# Mutations in a minibinder against an ADF-H domain-containing protein

The target was an ADF-H domain-containing protein from Mesangiospermae.

Target sequence: MANAASGMAVNDDCKLKFLELKAKRTYRFIIFKIDEKQKQVVVEKLGEPNLTYDDFSASLPTNECRYAIYDFDFVTEENCQKSKIIFIAWSPDTSRVRSKMLYASSKDRFKRELDGIQVELQATDPTEMGLDVIRGRAN

Starting binder sequence: SPPGSKEERKEVWKEFIRRLFRIYKKALRKGKLGKEEFLEFKELLREADEFYQKHKGVDLGEPFESFLDGVEFFLEFFPEDIFENEANQ

Computed backbone of the complex, before any changes:
């Protein structure tokens, strides 16, 4: 069991896919999961650029924790096109408490591999990560 | 439902689970299991044990097993801090 300072290891593919997203906008979203057998965070799913927020939201399990990156494109009130890289810690209330504890303690180590996250959200249901919440946090 | 129904017992265990996670998050933010969180954890375990003994012999599958799994994780995550807090009682 990892102590308070270490958290789960991070599979190299997580950083590689994130760098592709950041450099080339290759993915609309990336979903990551902790693989307890391998004792590391891994890429579970890659969202193609044409996918929507609804596609992303539907990709998150209702009763299991995940980490996710969402590439959020929006237009400001001044009609300026902007984008933000959003990190979501998905921790639904119906997930097992062991899983919630494991994801909570592994989050900081995982985020250190993903340089350039601009907004972080903690969500237990889709309303806590809705577009209105993301837009409010993105400014 | 009358007191002690299966549904009511499940809700009690779910509340114990929520308390465990709240204590865990407080300790995680501090980077250690402090005296306050240790005392909250001891009280939680005392109440859970009392409830378990009162209802021993009835179906305790989920969410009881999820609670025990969480306590095991908690103890393994903070072993040095638990030892220090017990020594300072």
């Amino acid at each position: 069991m990892a102590n308070a300072a270490s958290g789960m290891a991070v599979n190299d593919d997580c950083k590689l896919k994130f760098l592709e997203l950041k450099a080339k906008r290759t993915y609309r979203f990336i979903i990551f999961k902790i693989d307890e057998k391998q004792k590391q965070v891994v890429v579970e799913k890659l969202g193609e650029p044409n996918l929507t927020y609804d596609d992303f939201s539907a990709s998150l399990p209702t009763n299991e924790c995940r980490y996710a990156i969402y590439d959020f494109d929006f237009v400001t009130e001044e009609n300026c096109q902007k984008s933000k890289i959003i990190f979501i810690a998905w921790s639904p209330d119906t997930s097992r408490v062991r899983s919630k504890m494991l994801y909570a303690s592994s989050k900081d180590r995982f985020k250190r591999e993903l340089d350039g996250i601009q907004v972080e959200l903690q969500a237990t249901d889709p309303t806590e990560m809705g577009l209105d919440v993301i837009r409010g946090r993105a400014n | 439902s009358p007191p002690g129904s299966k549904e009511e017992r499940k809700e009690v265990w779910k509340e114990f689970i929520r308390r465990l996670f709240r204590i865990y998050k407080k300790a995680l933010r501090k980077g250690k299991l402090g005296k306050e969180e240790f005392l909250e954890f001891k009280e939680l375990l005392r109440e859970a044990d009392e409830f378990y003994q009162k209802h021993k012999g009835v179906d305790l599958g989920e969410p009881f097993e999820s609670f025990l799994d969480g306590v095991e994780f908690f103890l393994e995550f903070f072993p040095e801090d638990i030892f220090e807090n017990e020594a300072n009682q």

All structures and binding outcomes described here were computed, and none was measured.

## S to Y at position 66

S to Y at binder position 66 was evaluated for its effect on binding, and the prediction was neutral. On helix 3, the serine had only grazed target R96 and V97. The tyrosine packed against R96, but binder E62 lost its salt bridge to that arginine, so one contact may have offset the other. The starting sequence remained the working design.

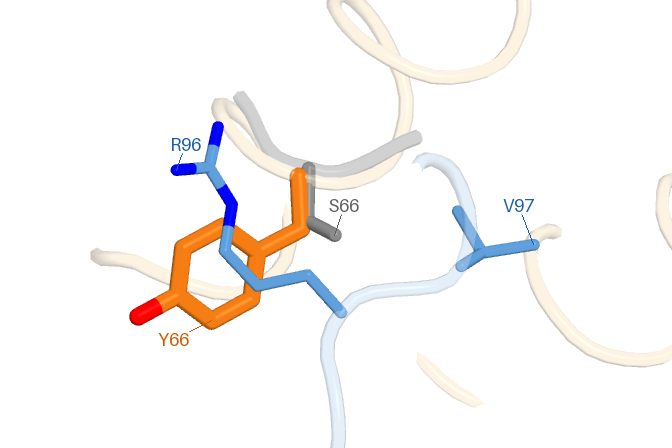
S to Y at position 66, with the old side chain in gray, the new one in orange, and target R96 and V97 in blue. Each close-up shows one of several predicted models, with close polar atoms joined by dashes; only those that persist from model to model count as bonds in the text.

## D to Y at position 69

With D to Y at position 69, the target was predicted to be held far more weakly. The aspartate, on helix 3, had formed a salt bridge with target R96 and packed against R98. The tyrosine candidate could not be placed reliably and was dropped. A small, negatively charged side chain probably suited these two arginines much better than a bulky neutral ring.

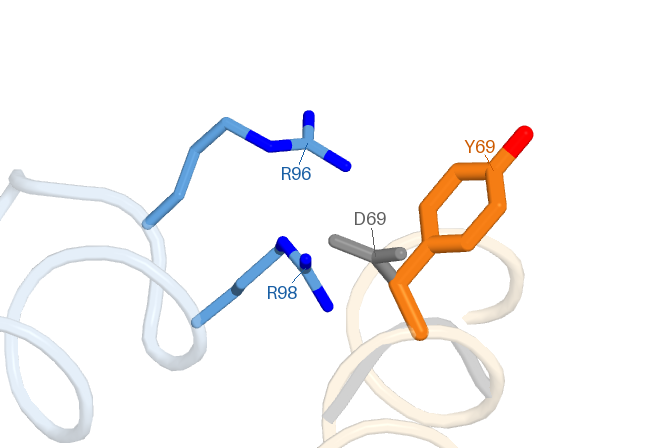
D to Y at position 69, laid onto the earlier design's pose, with target R96 and R98.

## Y to F at position 24

The model suggested that Y to F at position 24 greatly enhanced recognition of the target. This helix 1 tyrosine had packed against target M101 and hydrogen-bonded to its backbone and to S105. Phenylalanine gave up both bonds and packed against the same two residues, while binder F77 lost contact with target A2. Burying a hydroxyl means stripping water from it, and those hydrogen bonds may not have repaid the cost. This candidate became the working design.

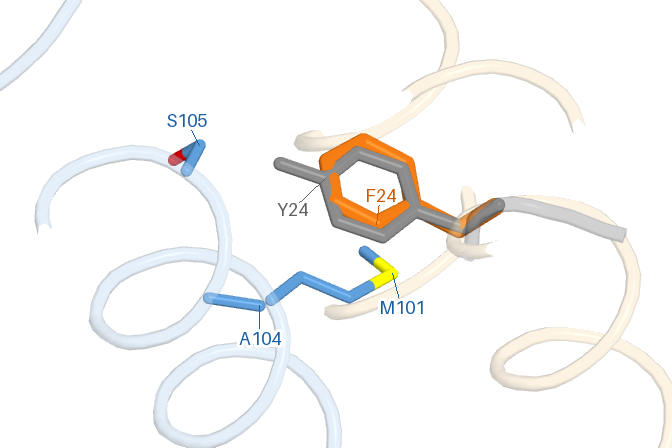
Y to F at position 24, with target M101, A104 and S105.

## F to Y at position 73

Set against the working design, the candidate with F to Y at position 73 was predicted to be a roughly equivalent binder. Either ring reached from helix 3 to target R98, M101 and L102, and tyrosine added a hydrogen bond to S105. There was apparently room for the hydroxyl but little net benefit from its bond, and binder F73 stayed.

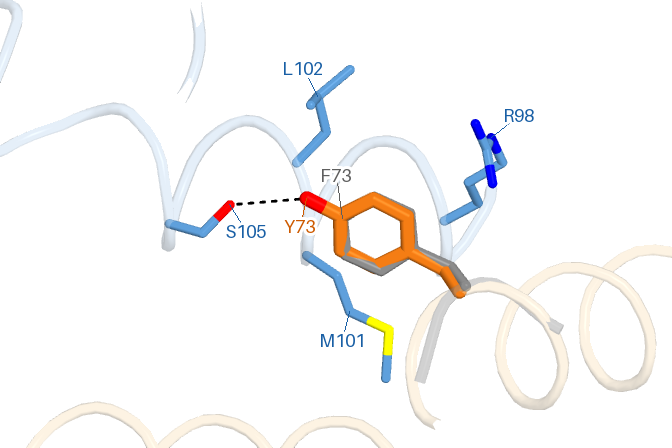
F to Y at position 73, with target R98, M101, L102 and S105.

## E to L at position 65

The form with E to L at position 65 performed on a par with the working design in the predictions. The helix 3 glutamate had only brushed target R96, and leucine found no lasting contact. Binder E62 again lost its salt bridge to R96 without evident cost, suggesting that this pairing contributed little. The mutation was not kept.

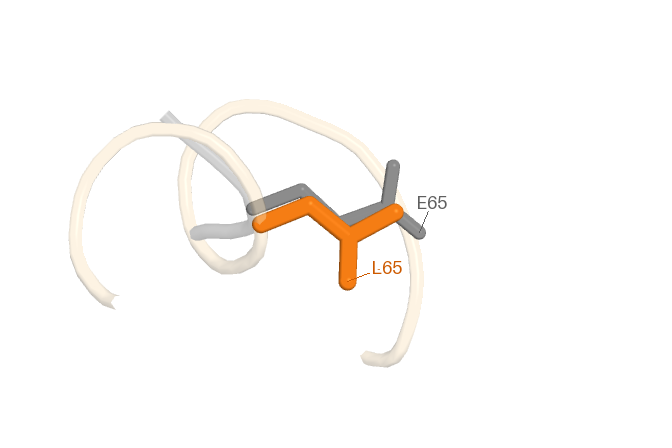
E to L at position 65, with no target residue close enough to be drawn.

## F to E at position 24

F to E at position 24 was assessed for binding, and the computed verdict was strongly unfavorable. Glutamate still touched target M101 but lost S105, and the binder shifted. Binder F21 and L28 left target A104, and the E62 bridge to target R96 broke. Binder L28 now met target A5, while binder D69 hydrogen-bonded to the backbone of target R98 and binder E76 formed a salt bridge with its side chain. These gains apparently could not make up for replacing a ring with a charge beside a methionine. Binder F24 was retained.

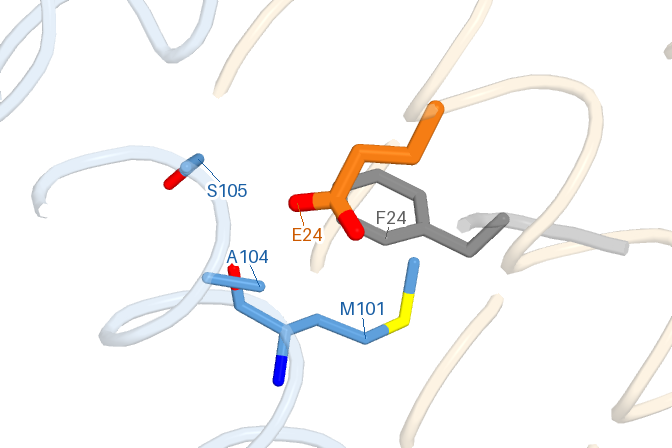
F to E at position 24, with target M101, A104 and S105.

## F to L at position 24

Adopting F to L at position 24 was expected to loosen the hold on the target. Leucine kept target M101 but missed S105. As with glutamate, binder D69 and E76 gained interactions with target R98, while binder F21 lost target A104 and binder E62 lost its salt bridge. Hydrophobicity alone seemed insufficient without the reach of the ring, and the candidate was set aside.

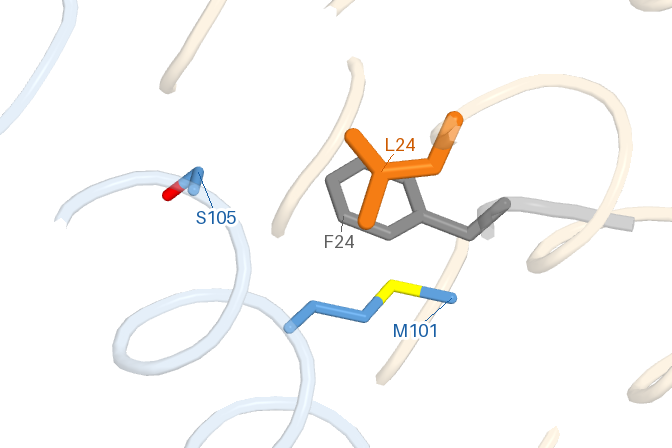
F to L at position 24, with target M101 and S105.

## F to L at position 73

The model indicated that F to L at position 73 severely hindered recognition. Leucine touched the same target residues as phenylalanine, R98, M101 and L102, and binder F77 even gained target A2 and N3. The contacts alone therefore did not explain the loss. Since tyrosine had been tolerated, a broad aromatic face may have been what mattered. The phenylalanine stayed.

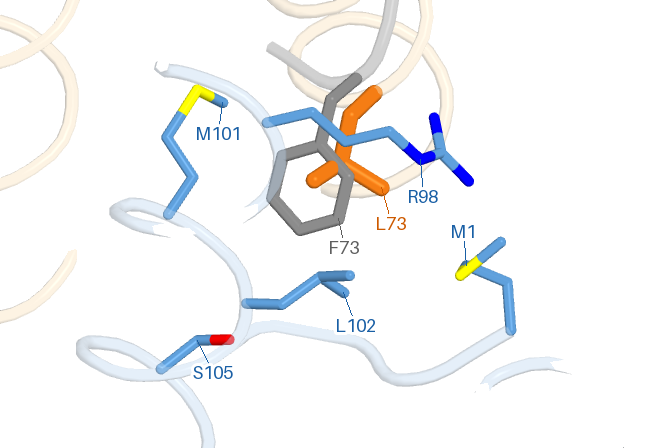
F to L at position 73, with target M1, R98, M101, L102 and S105.

## S to A at position 66

Compared with the working design, the candidate with S to A at position 66 was a weaker predicted binder. In the working design, the serine now hydrogen-bonded to the backbone of target V97, whereas alanine, lacking the hydroxyl, only skimmed R96 and V97. That bond may have helped in this particular sequence, though one comparison could not establish it as the cause. Serine was retained.

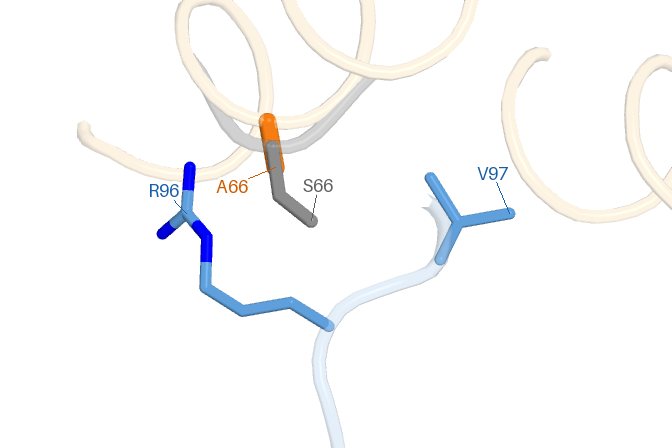
S to A at position 66, with target R96 and V97.

## F to V at position 24

The form with F to V at position 24 was computed to perform far worse than the working design. It yielded no trustworthy bound arrangement, so its contacts were unknown. Valine is short and branches close to the backbone, and it probably could not span target M101 and S105 as the ring had. It was not carried forward.

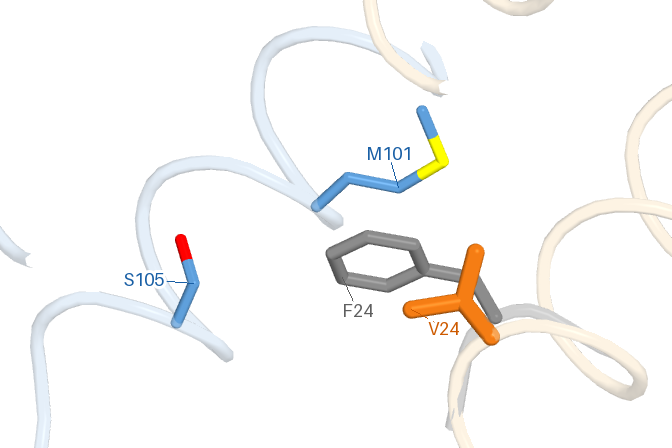
F to V at position 24, laid onto the earlier design's pose, with target M101 and S105.

## F to M at position 24

When F to M at position 24 was evaluated, the predicted effect on binding was highly unfavorable. This candidate also could not be positioned with confidence. Methionine is long and nonpolar, but its flexible chain was presumably a poor substitute for a rigid, flat ring against target M101 and S105. The working design was unchanged.

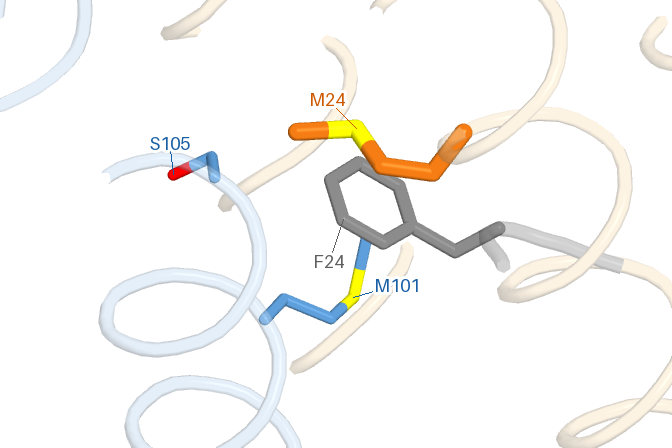
F to M at position 24, with target M101 and S105.

## F to R at position 78

With F to R at position 78, the target was expected to be held more weakly. Neither side chain at this loop position made a persistent contact with the target, so the interface offered no direct explanation. The phenylalanine may have supported the binder's own fold, and it was left in place.

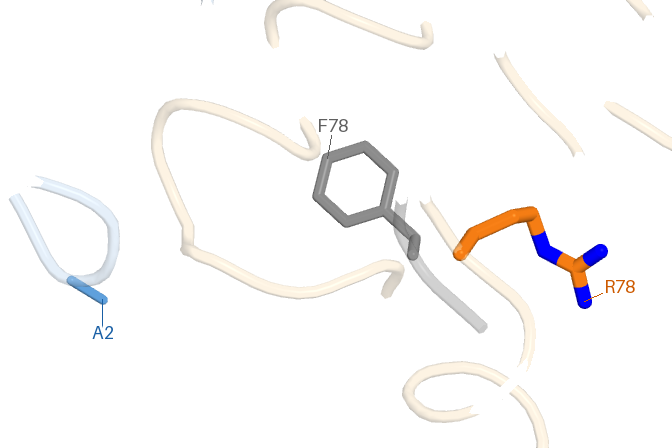
F to R at position 78, with target A2.

## L to H at position 28

The calculations suggested that L to H at position 28 hindered recognition. From helix 1, leucine had rested against target A104 and S105, and histidine kept only S105. An alanine methyl group offers a polar ring nothing to hydrogen-bond with, so the aliphatic side chain was probably the better match. Leucine stayed.

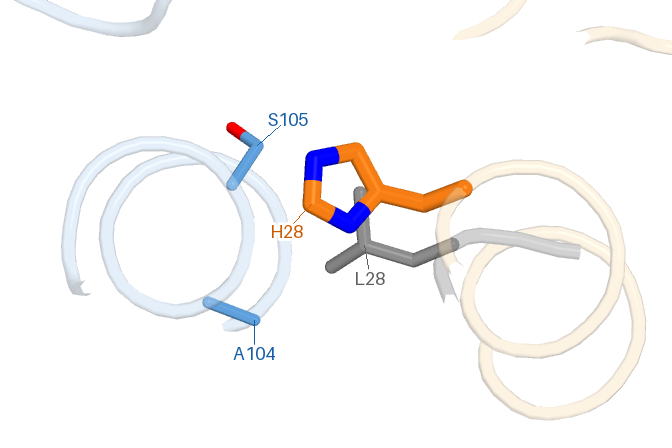
L to H at position 28, with target A104 and S105.

## D to I at position 69

Set against the working design, the candidate with D to I at position 69 was predicted to be a much weaker binder. No dependable complex emerged, and the mutation was dropped. Isoleucine, like tyrosine before it, removed the carboxylate that had paired with target R96 and lain against R98. Two such different replacements faring so poorly pointed to the lost charge, although their greater bulk could also have mattered.

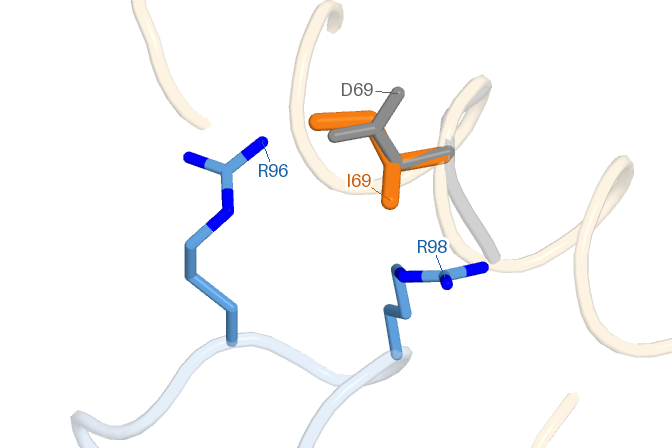
D to I at position 69, laid onto the earlier design's pose, with target R96 and R98.

## K to M at position 25

The form with K to M at position 25 performed better than the working design in the model. The helix 1 lysine had made no sustained contact with the target. Methionine packed against target A104, while binder F21 gave up its own contact there. An uncharged chain of similar length plausibly covered this small nonpolar patch more effectively. The mutation joined F24 in the working design.

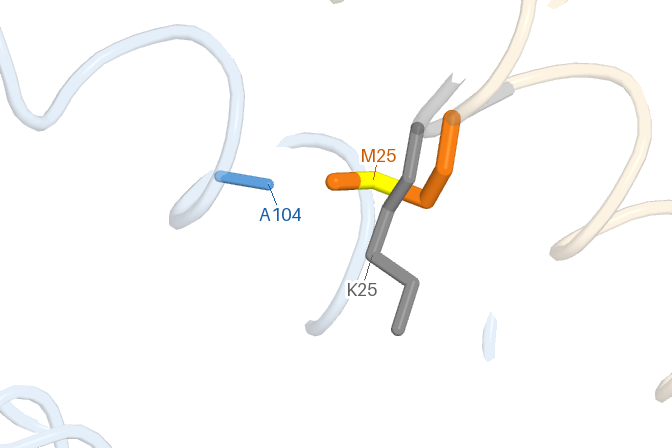
K to M at position 25, with target A104.

## I to N at position 17

I to N at position 17 was assessed for its effect on binding, and the prediction was favorable. Both side chains packed from helix 1 against target V97, but with asparagine present, binder L20 also reached that valine. A polar amide is not an obvious partner for valine, so the benefit may have come indirectly, through the added leucine contact. The working design now carried N17, F24 and M25.

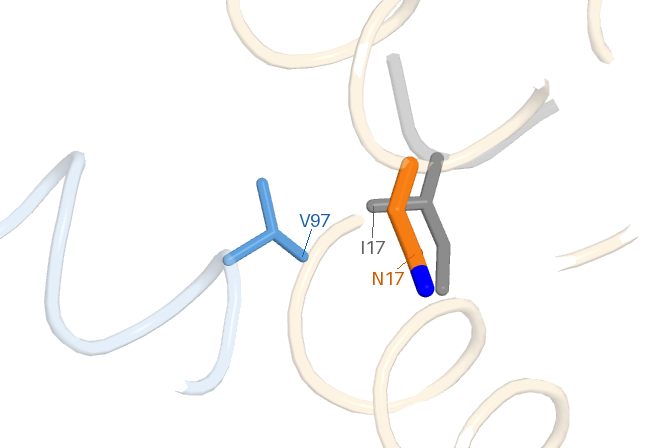
I to N at position 17, with target V97.

## K to E at position 35

With K to E at position 35, the target was predicted to be held about as tightly as before. Neither residue at this helix 2 position engaged the target consistently, which probably explained why reversing the charge mattered so little. Binder F21 regained target A104 without apparent benefit, and the mutation was not adopted.

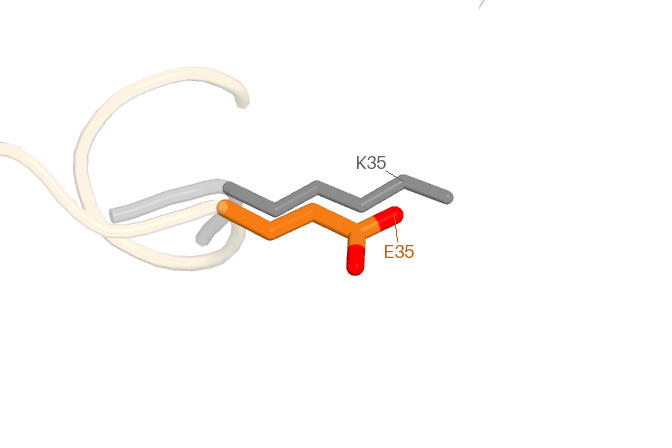
K to E at position 35, with no target residue near enough to be drawn.

## S to A at position 66, alongside N17 and M25

In the updated working design, the model suggested that S to A at position 66 left recognition essentially unaffected. Serine had packed against target R96 and hydrogen-bonded to the backbone of V97, while alanine made only glancing contact with either. The same bond had been lost when this mutation fared worse earlier, so the contacts did not explain the difference. Its value may have depended on the rest of the interface. Serine remained.

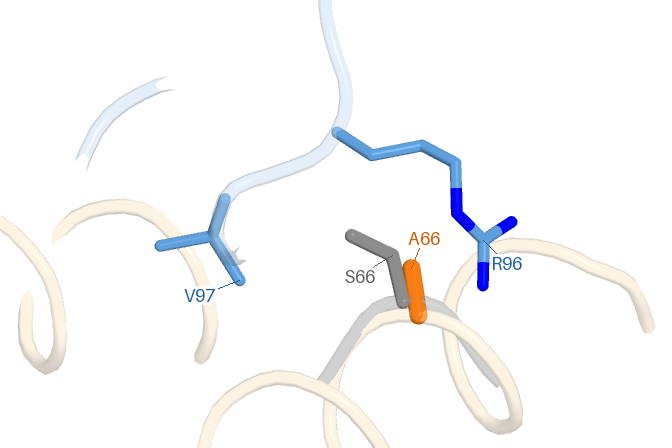
S to A at position 66, with target R96 and V97.

## The final design

The best design overall combined Y to F at position 24, K to M at position 25 and I to N at position 17. It was predicted to bind far better than the starting design, and its interface was modelled with confidence.

Final binder sequence: SPPGSKEERKEVWKEFNRRLFRIFMKALRKGKLGKEEFLEFKELLREADEFYQKHKGVDLGEPFESFLDGVEFFLEFFPEDIFENEANQ

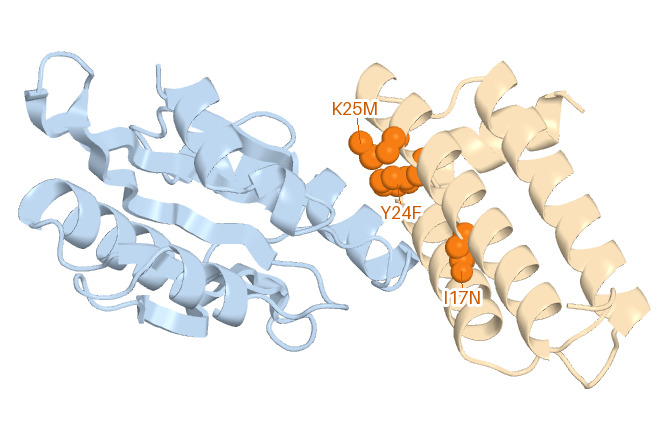
The whole final complex, with the target in pale blue, the binder in pale orange and the side chains that differ from the start as orange spheres.

## What this target wanted from a binder

The predictions favored largely nonpolar packing from binder helices 1 and 3 across the target's helical surface from V97 to S105. At its center, binder F21, F24 and F73 surrounded target M101. Position 24 called specifically for phenylalanine: leucine was worse, and tyrosine, glutamate, valine and methionine were far worse. Position 73 accepted phenylalanine or tyrosine but fared very poorly with leucine.

Around that center, the model preferred nonpolar M25 and L28 against target A104, with binder L28 and F77 also meeting target S105. Beside target V97, it preferred asparagine to isoleucine at position 17, possibly because binder L20 then joined the packing. Next to target R96 and R98, it strongly favored aspartate at position 69. The salt bridge from binder E62 looked dispensable, and binder S66 outperformed alanine in only one of two settings.

The predictions argued against giving up the rings at positions 24 and 73, placing a hydroxyl or acid at 24 or histidine at 28, and exchanging D69 for a bulky neutral residue. Positions 35 and 65 tolerated the mutations tried, but arginine at 78 was unfavorable, so a lack of target contact did not guarantee that a position was free to change.